# Tuning a nanobody against a plant protein

The target is NADH:ubiquinone oxidoreductase intermediate-associated protein 30 domain-containing protein, from Mesangiospermae.

Target sequence: MQFDGFIDLEAYDTIALRIKGDGRCYISTIYTENWVNSPGQMEDNSWQSFVFVPKDNWYIAKIPLDHYLPTWRGNVIEAKLEMNPSRILGMSLSVNADGGVPGANSGPGDFKLEIDWIKALRTQ

Starting nanobody, numbered sequentially along the chain: QVQLQESGGGLVQAGGSLRLSCAASGRTRRISISGWFRQAPGKEREFVAAVFSNGGGTYNADSVKGRFTISRDNAKNTVSLQMNSLKPEDTAVYYCAALLFPGRPFDNADYWGQGTQVTVSS

Structure prediction before any mutation:
């Protein structure tokens, strides 16, 4: 999802999603204008976290904004950096195709994910 | 910026038990997966067990299922491995590992401890 202009979530600390899934781990990505992650400033920076989606039940997943890590092509670049939530360009969810632990439901293949809503929360 | 320190290794007779602990310090809040690998002399490092930080559950290698239990204490930033019914084949150096972003395989964890020796005598 690309936004028309910037989204400012500085007043919030959490992304919440009401989702129904298939037991997979999904990768949550936020895109910002910062070029720290991309060589030569060719691409928007990505910040990634994850969500575990229980099978066949609606569930409210909460992802703290300070859990997002700077990534480049699936690799953490500067683990100590914090995402600036005031200039968000877009968001996505994707299948965890390359990651996981032996025995976990991950990797390439069929997937099913239903999203009812996405909200920003202030939990403090 | 995460440091991992194992403890609890030692010598035990076959059929015995040991509990390994891994203390994490530093910037630990963004660790997604923690767990254990082991390496016996002359063998490749192999996966033993893992736990997700946020409800994704626990996973064990087939060779230790039913005997080893991994657990996490979020308040203490520790991950433990309870090892029961130990066999001489479990003799190895056990390494704690932590992965920040689960979009990578746990075999390529970001942080590793120094290892703790477990020796199981027959």
């Amino acid at each position: 999802m690309q936004f028309d202009g910037f989204i400012d979530l500085e007043a919030y600390d959490t992304i919440a999603l009401r989702i129904k899934g298939d037991g997979r781990c999904y990768i949550s990505t936020i895109y910002t204008e910062n070029w720290v992650n991309s060589p030569g400033q060719m691409e928007d920076n990505s910040w990634q976290s994850f969500v575990f989606v229980p099978k066949d039940n609606w569930y409210i997943a909460k992802i703290p904004l300070d859990h997002y890590l700077p990534t480049w092509r699936g690799n953490v670049i500067e683990a100590k950096l914090e995402m600036n939530p005031s200039r968000i360009l877009g968001m996505s969810l994707s299948v965890n195709a390359d990651g996981g632990v032996p025995g976990a439901n991950s990797g390439p293949g069929d997937f099913k994910l239903e999203i009812d809503w996405i909200k920003a929360l202030r939990t403090q | 910026q995460v440091q991992l320190q194992e403890s609890g290794g030692g010598l035990v007779q076959a059929g015995g038990s040991l509990r390994l602990s891994c203390a994490a310090s530093g910037r630990t809040r963004r660790i997604s997966i923690s767990g254990w690998f082991r390496q016996a002399p002359g063998k490749e490092r192999e996966f033993v067990a893992a736990v997700f930080s946020n409800g994704g559950g626990t996973y064990n290698a087939d060779s230790v299922k039913g005997r080893f239990t991994i657990s996490r204490d979020n308040a203490k930033n520790t991950v433990s491995l309870q090892m029961n019914s130990l066999k001489p084949e479990d003799t190895a150096v056990y390494y704690c590992a932590a992965l920040l972003f689960p979009g990578r395989p746990f075999d390529n964890a970001d942080y590793w401890g120094q290892g703790t020796q477990v020796t199981v005598s027959s």

Every structure and binding outcome here is computed rather than measured.

## Round 1: R29→N

The R29→N form of the binder is predicted to grip the target about as tightly. In CDR1, R29 forms salt bridges with the target's D66 and E82. Asparagine gives these up and hydrogen-bonds to target H67 through the backbone, so the charge seems dispensable. R29 stays.

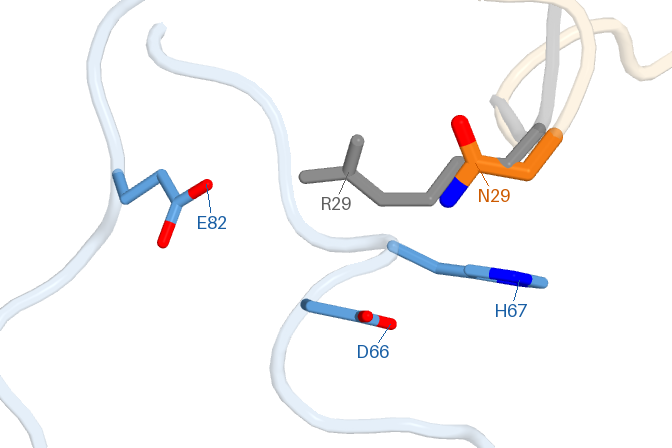
R29→N near target D66, H67 and E82, with the old side chain gray, the new one orange and target residues blue. In every panel, a dashed line is a polar contact in that particular model; the text follows the consensus of the predictions, so the two can differ.

## Round 2: R27→G

Checked in silico, R27→G looks like a wash. This CDR1 arginine lies against target K80, hydrogen-bonds to its backbone and pairs with target E82. Glycine makes no lasting contact, though binder R29 gains a bond to the target's D66 backbone, which may compensate. The starting design remains the current lead.

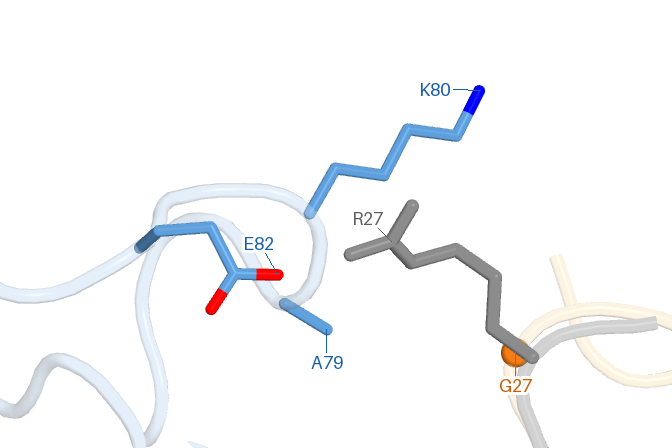
R27→G near target A79, K80 and E82.

## Round 3: P102→S

When P102→S enters the current lead, predicted binding declines sharply. This CDR3 proline rests against target F50, while its backbone hydrogen-bonds to target N96 and G100. With serine, no reliable complex emerges. Proline's rigid ring probably holds the loop in shape for those bonds, and it stays.

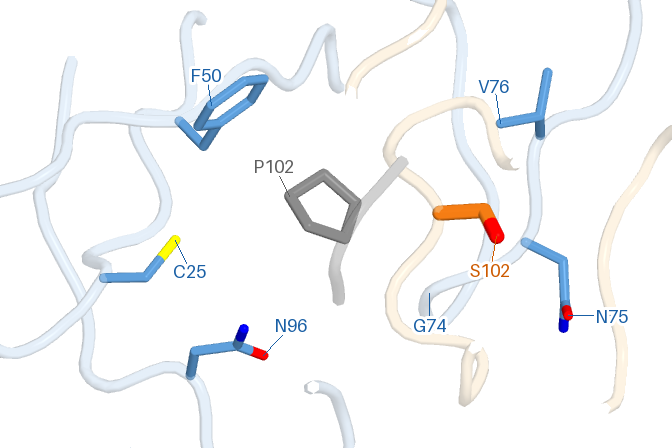
P102→S laid onto the earlier design's pose, with target residues including F50 and N96.

## Round 4: R29→Q and G103→T

The sequence containing R29→Q and G103→T is expected to bind more loosely. Its placement is uncertain, so we cannot tell what replaces R29's salt bridges or the backbone bond from binder G103, in CDR3, to target G99. Position 29's earlier tolerance casts suspicion on threonine, but neither swap is tested alone. Both are dropped.

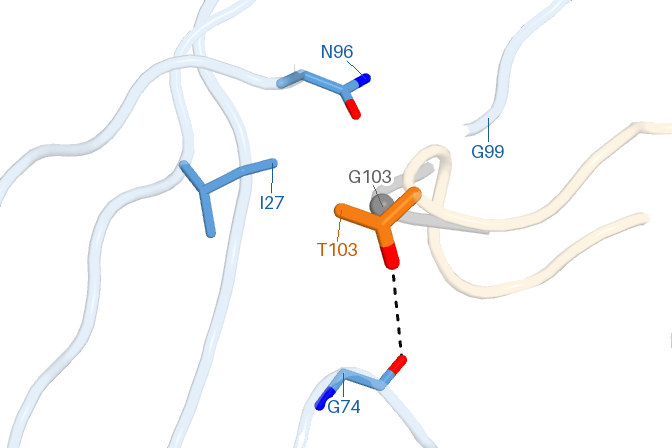
G103→T near target I27, G74, N96 and G99.

## Round 5: N54→L and R104→K

Predicted affinity for the variant with N54→L and R104→K goes up. In CDR2, N54 lies against target F50, and leucine extends that contact to P64 and H67. In CDR3, both the old arginine and the new lysine only graze the target around G99.

A greasy side chain meeting more rings is a plausible explanation, though the credit belongs to the pair. Both swaps carry forward into the current lead.

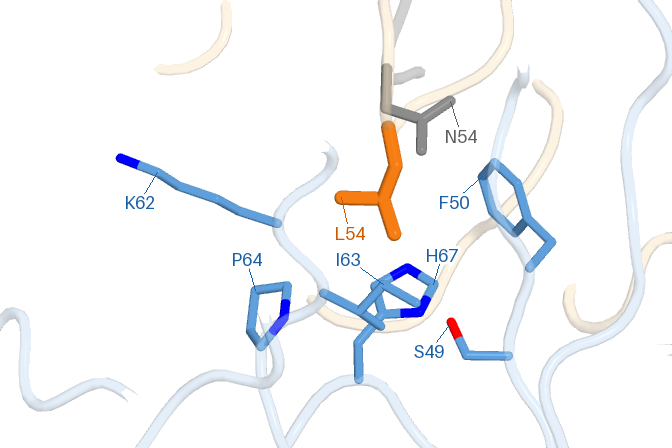
N54→L with target residues including F50, P64 and H67.

## Round 6: I33→P

The I33→P form is predicted to grip far less tightly. I33, in CDR1, makes a hydrophobic contact with target V101, and the proline variant finds no convincing placement. Proline removes a backbone NH and restricts the chain's geometry, so the damage may extend to the binder's own shape. I33 stays.

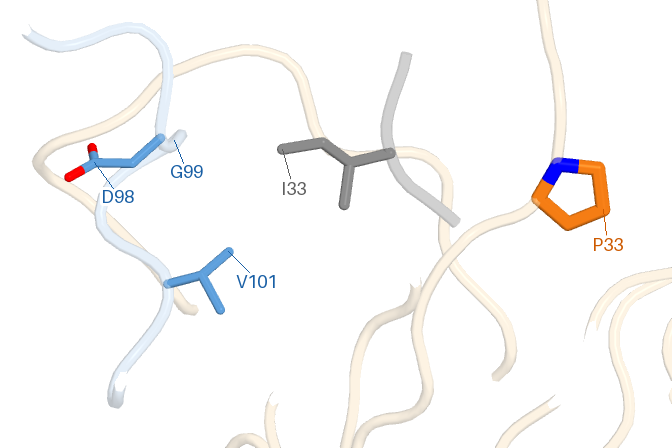
I33→P laid onto the earlier design's pose, near target D98, G99 and V101.

## Round 7: R30→Y

In silico, R30→Y looks like a major downgrade. R30, in CDR1, hydrogen-bonds to the target backbone at D66, Y68, A79 and L81, forms a salt bridge with E82, and leans on H67 and L69. Tyrosine keeps only the contacts with H67 and L69.

Arginine's positive tip can donate hydrogen bonds to several backbone oxygens at once, which tyrosine cannot. That likely explains the loss, and R30 is kept.

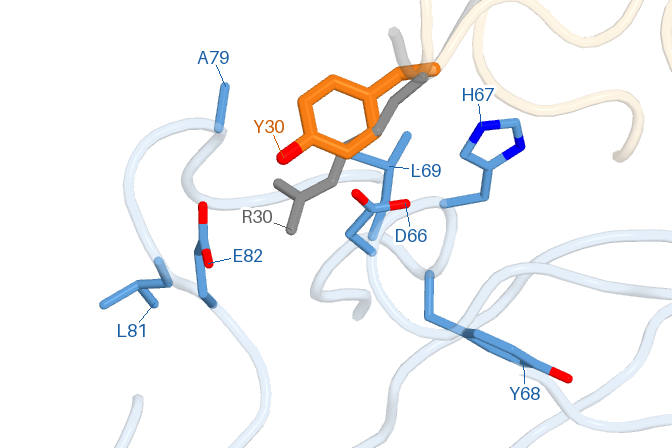
R30→Y with target residues including Y68, A79, L81 and E82.

## Round 8: S32→V

With S32→V in the current lead, modelled binding falls steeply. The small CDR1 serine sits against target F50, while the valine variant yields no trustworthy pose. Branching close to the backbone, or losing the hydroxyl, may be the problem, but there are no new contacts to check. Serine stays.

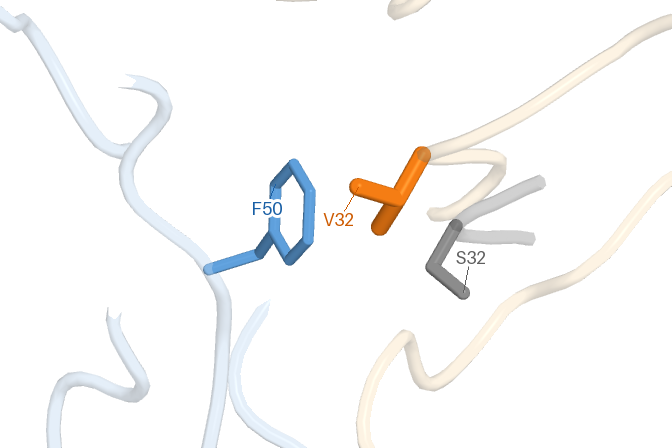
S32→V beside target F50.

## Round 9: Y59→F and L100→A

The sequence with Y59→F and L100→A is predicted to bind more loosely. In CDR2, phenylalanine keeps Y59's contacts with target V101, G103 and A104 and adds target F52. In CDR3, both leucine and alanine merely brush target L69.

Elsewhere, binder L54 trades target F50 and P64 for V51. That shift may matter, but it cannot be pinned on either swap. Neither is kept.

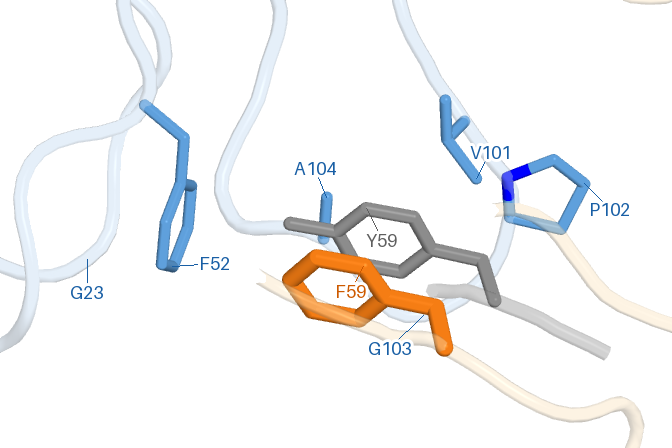
Y59→F with target residues including F52, V101, G103 and A104.

## Round 10: R29→F

Predicted affinity for R29→F stays about the same. Phenylalanine loses the salt bridges to target D66 and E82 and the bond to D66's backbone, and only skims D66 and H67. As in round 1, those interactions seem to add little, perhaps because water competes for them. The current lead is unchanged.

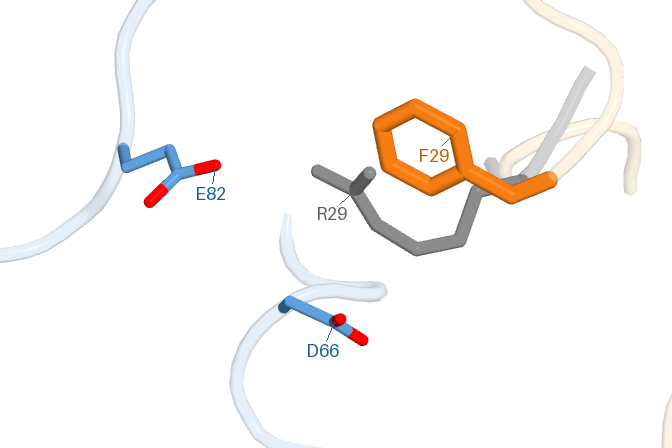
R29→F near target D66 and E82.

## Round 11: F52→Y

The F52→Y form of the binder is expected to grip more tightly. In CDR2, phenylalanine touches target C25, F50 and D98. Tyrosine keeps C25 and F50 but exchanges D98 for V101.

The ring still suits these hydrophobic neighbors, and its added hydroxyl could find a partner in the target loop's backbone, although this round's contacts do not establish that. Y52 joins the current lead.

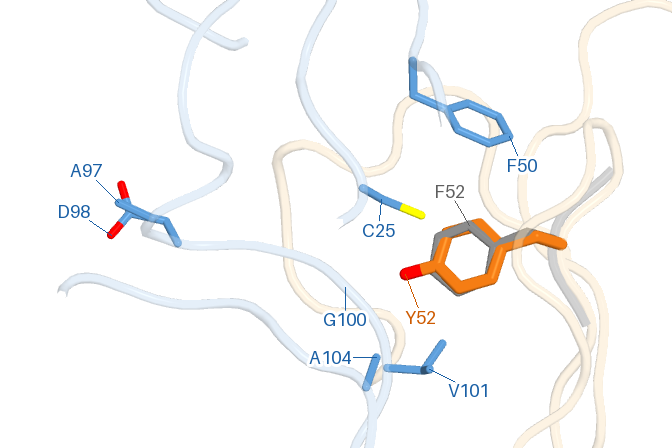
F52→Y with target residues including C25, F50, D98 and V101.

## Round 12: L54→R

Checked computationally, L54→R looks like an upgrade. Leucine touches target F50, P64 and H67. Arginine lets go of H67 but keeps the others, adding hydrogen bonds to target S49 and the F50 backbone. Binder Y52 also gains contact with target F52 and A104.

Arginine's long stem can apparently do much of leucine's hydrophobic job while its tip reaches the target strand. R54 carries forward.

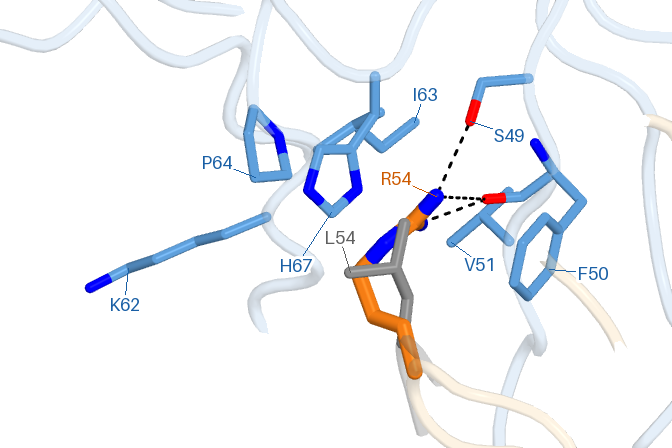
L54→R with target residues including S49, F50, P64 and H67.

## Round 13: R54→Q

When R54→Q enters the current lead, predicted binding declines. Glutamine loses the hydrogen bonds to target S49 and F50 and comes only into light contact with F50 and P64. Being polar seems insufficient here: the shorter side chain matches neither arginine's bonding nor leucine's close fit. R54 stays.

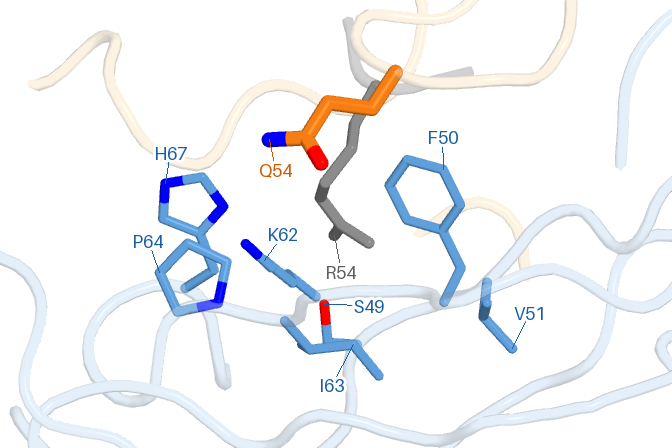
R54→Q with target residues including S49, F50 and P64.

## Round 14: R30→G and G103→K

The sequence containing R30→G and G103→K is modelled as binding more loosely. Glycine at 30 gives up the bonds to the target's Y68, A79 and L81 backbone and the E82 salt bridge. Lysine at 103 settles against target I27, which the old glycine only grazed.

Losing R30 is the likelier cause given round 7, though the contacts do not explain why this drop is smaller. Both swaps are discarded.

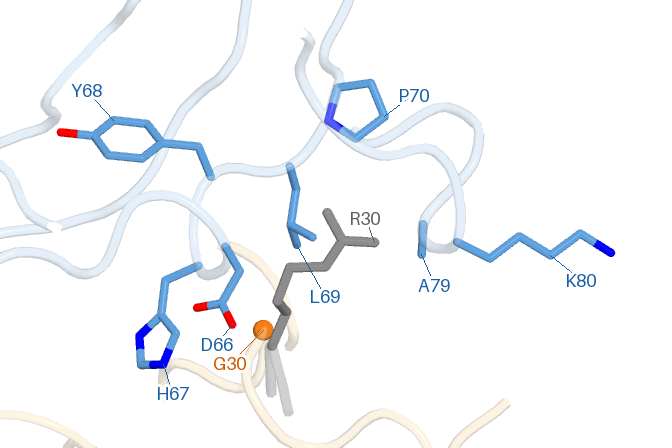
R30→G with target residues including H67, Y68, L69 and A79.

## Round 15: G57→P

Predicted affinity for G57→P is essentially unchanged. This CDR2 glycine has no persistent target contact, whereas proline reaches target F52. Meanwhile binder Y52 picks up target C25 but loses F52, A104 and a hydrogen bond to the V101 backbone. The gains and losses may cancel, and G57 stays.

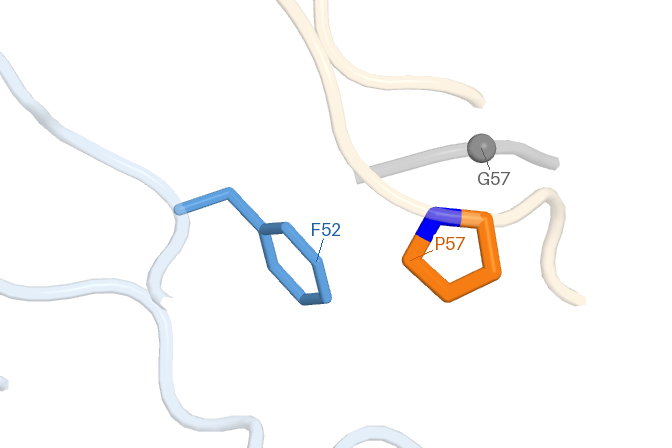
G57→P beside target F52.

## Round 16: R30→Y and R54→N

The form with R30→Y and R54→N is predicted to grip far less tightly. Tyrosine touches target H67 and L69 and bonds to the D66 backbone, but lacks the rest of R30's polar network. Asparagine keeps only R54's contact with target F50.

R30→Y was very costly by itself, so asparagine's share is unclear. Both arginines stay.

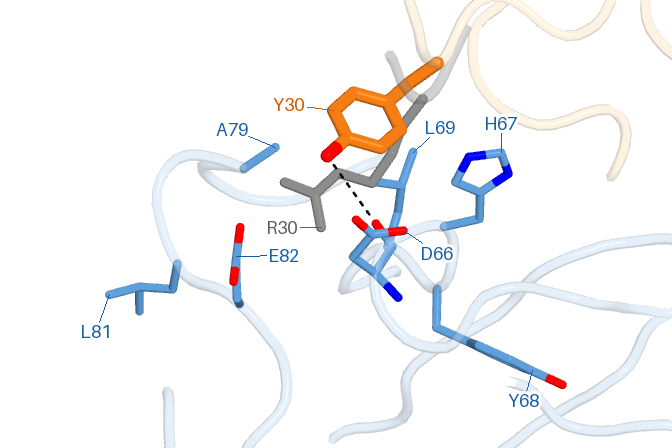
R30→Y with target residues including D66, H67, L69 and E82.

## Round 17: F101→L

In silico, F101→L comes out roughly even. This CDR3 phenylalanine sits against target I27, Q48 and V76. Leucine keeps Q48 and V76 and adds S49 and L69, while binder P102 takes over I27. Hydrophobic bulk appears to be enough without an aromatic ring. The current lead keeps F101.

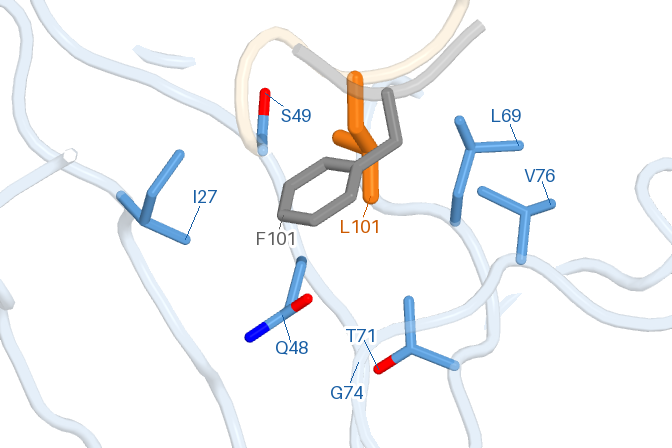
F101→L with target residues including I27, Q48, L69 and V76.

## Round 18: S32→I

Introducing S32→I into the current lead weakens predicted binding. Isoleucine touches target F50 just as serine does, but binder Y52 loses target F52 and its bond to the V101 backbone.

Both branched, hydrophobic replacements for S32 fare worse, suggesting a preference for something small or polar. Crowding alone is an incomplete explanation, since the larger isoleucine costs less than valine. S32 stays.

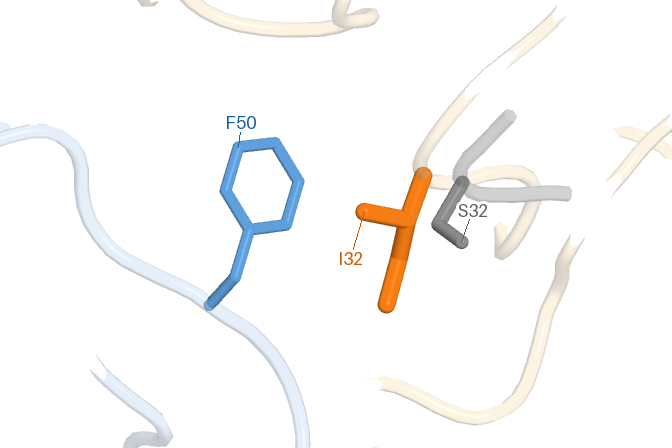
S32→I beside target F50.

## The final design

The best design is the one from round 12, carrying F52→Y, N54→R and R104→K relative to the start. It is predicted to bind far better than the starting nanobody, with a confidently modelled interface.

Final sequence: QVQLQESGGGLVQAGGSLRLSCAASGRTRRISISGWFRQAPGKEREFVAAVYSRGGGTYNADSVKGRFTISRDNAKNTVSLQMNSLKPEDTAVYYCAALLFPGKPFDNADYWGQGTQVTVSS

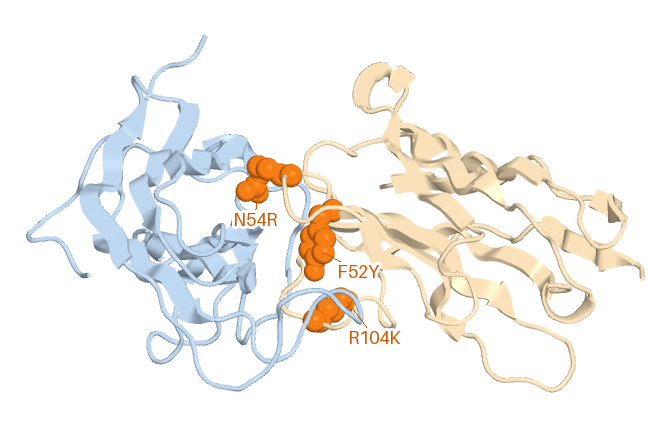
The whole final complex, with the target pale blue, the binder pale orange and side chains that differ from the start as orange spheres.

## What this target wants

In CDR1, the predictions favor arginine at binder position 30, bonding to the target's Y68, A79 and L81 backbone and pairing with E82. The arginines at 27 and 29 also form salt bridges along the way, yet each can be replaced with little predicted effect.

Around target F50, the predictions favor a small serine at binder position 32, tyrosine at 52, arginine at 54 and a rigid proline at 102. Nearby, position 101 accepts either phenylalanine or leucine.

The target loop around G100 and V101 meets hydrophobic and aromatic side chains from binder I33, F47, A50, Y52, Y59 and F106. Binder P102, K104 and F106 make backbone bonds to G100, so preserving CDR3's shape looks important.

The predictions argue against tyrosine at 30, valine or isoleucine at 32, proline at 33, glutamine at 54 and serine at 102. Changes at 59, 100 and 103 score poorly only as parts of pairs, so their individual effects remain open.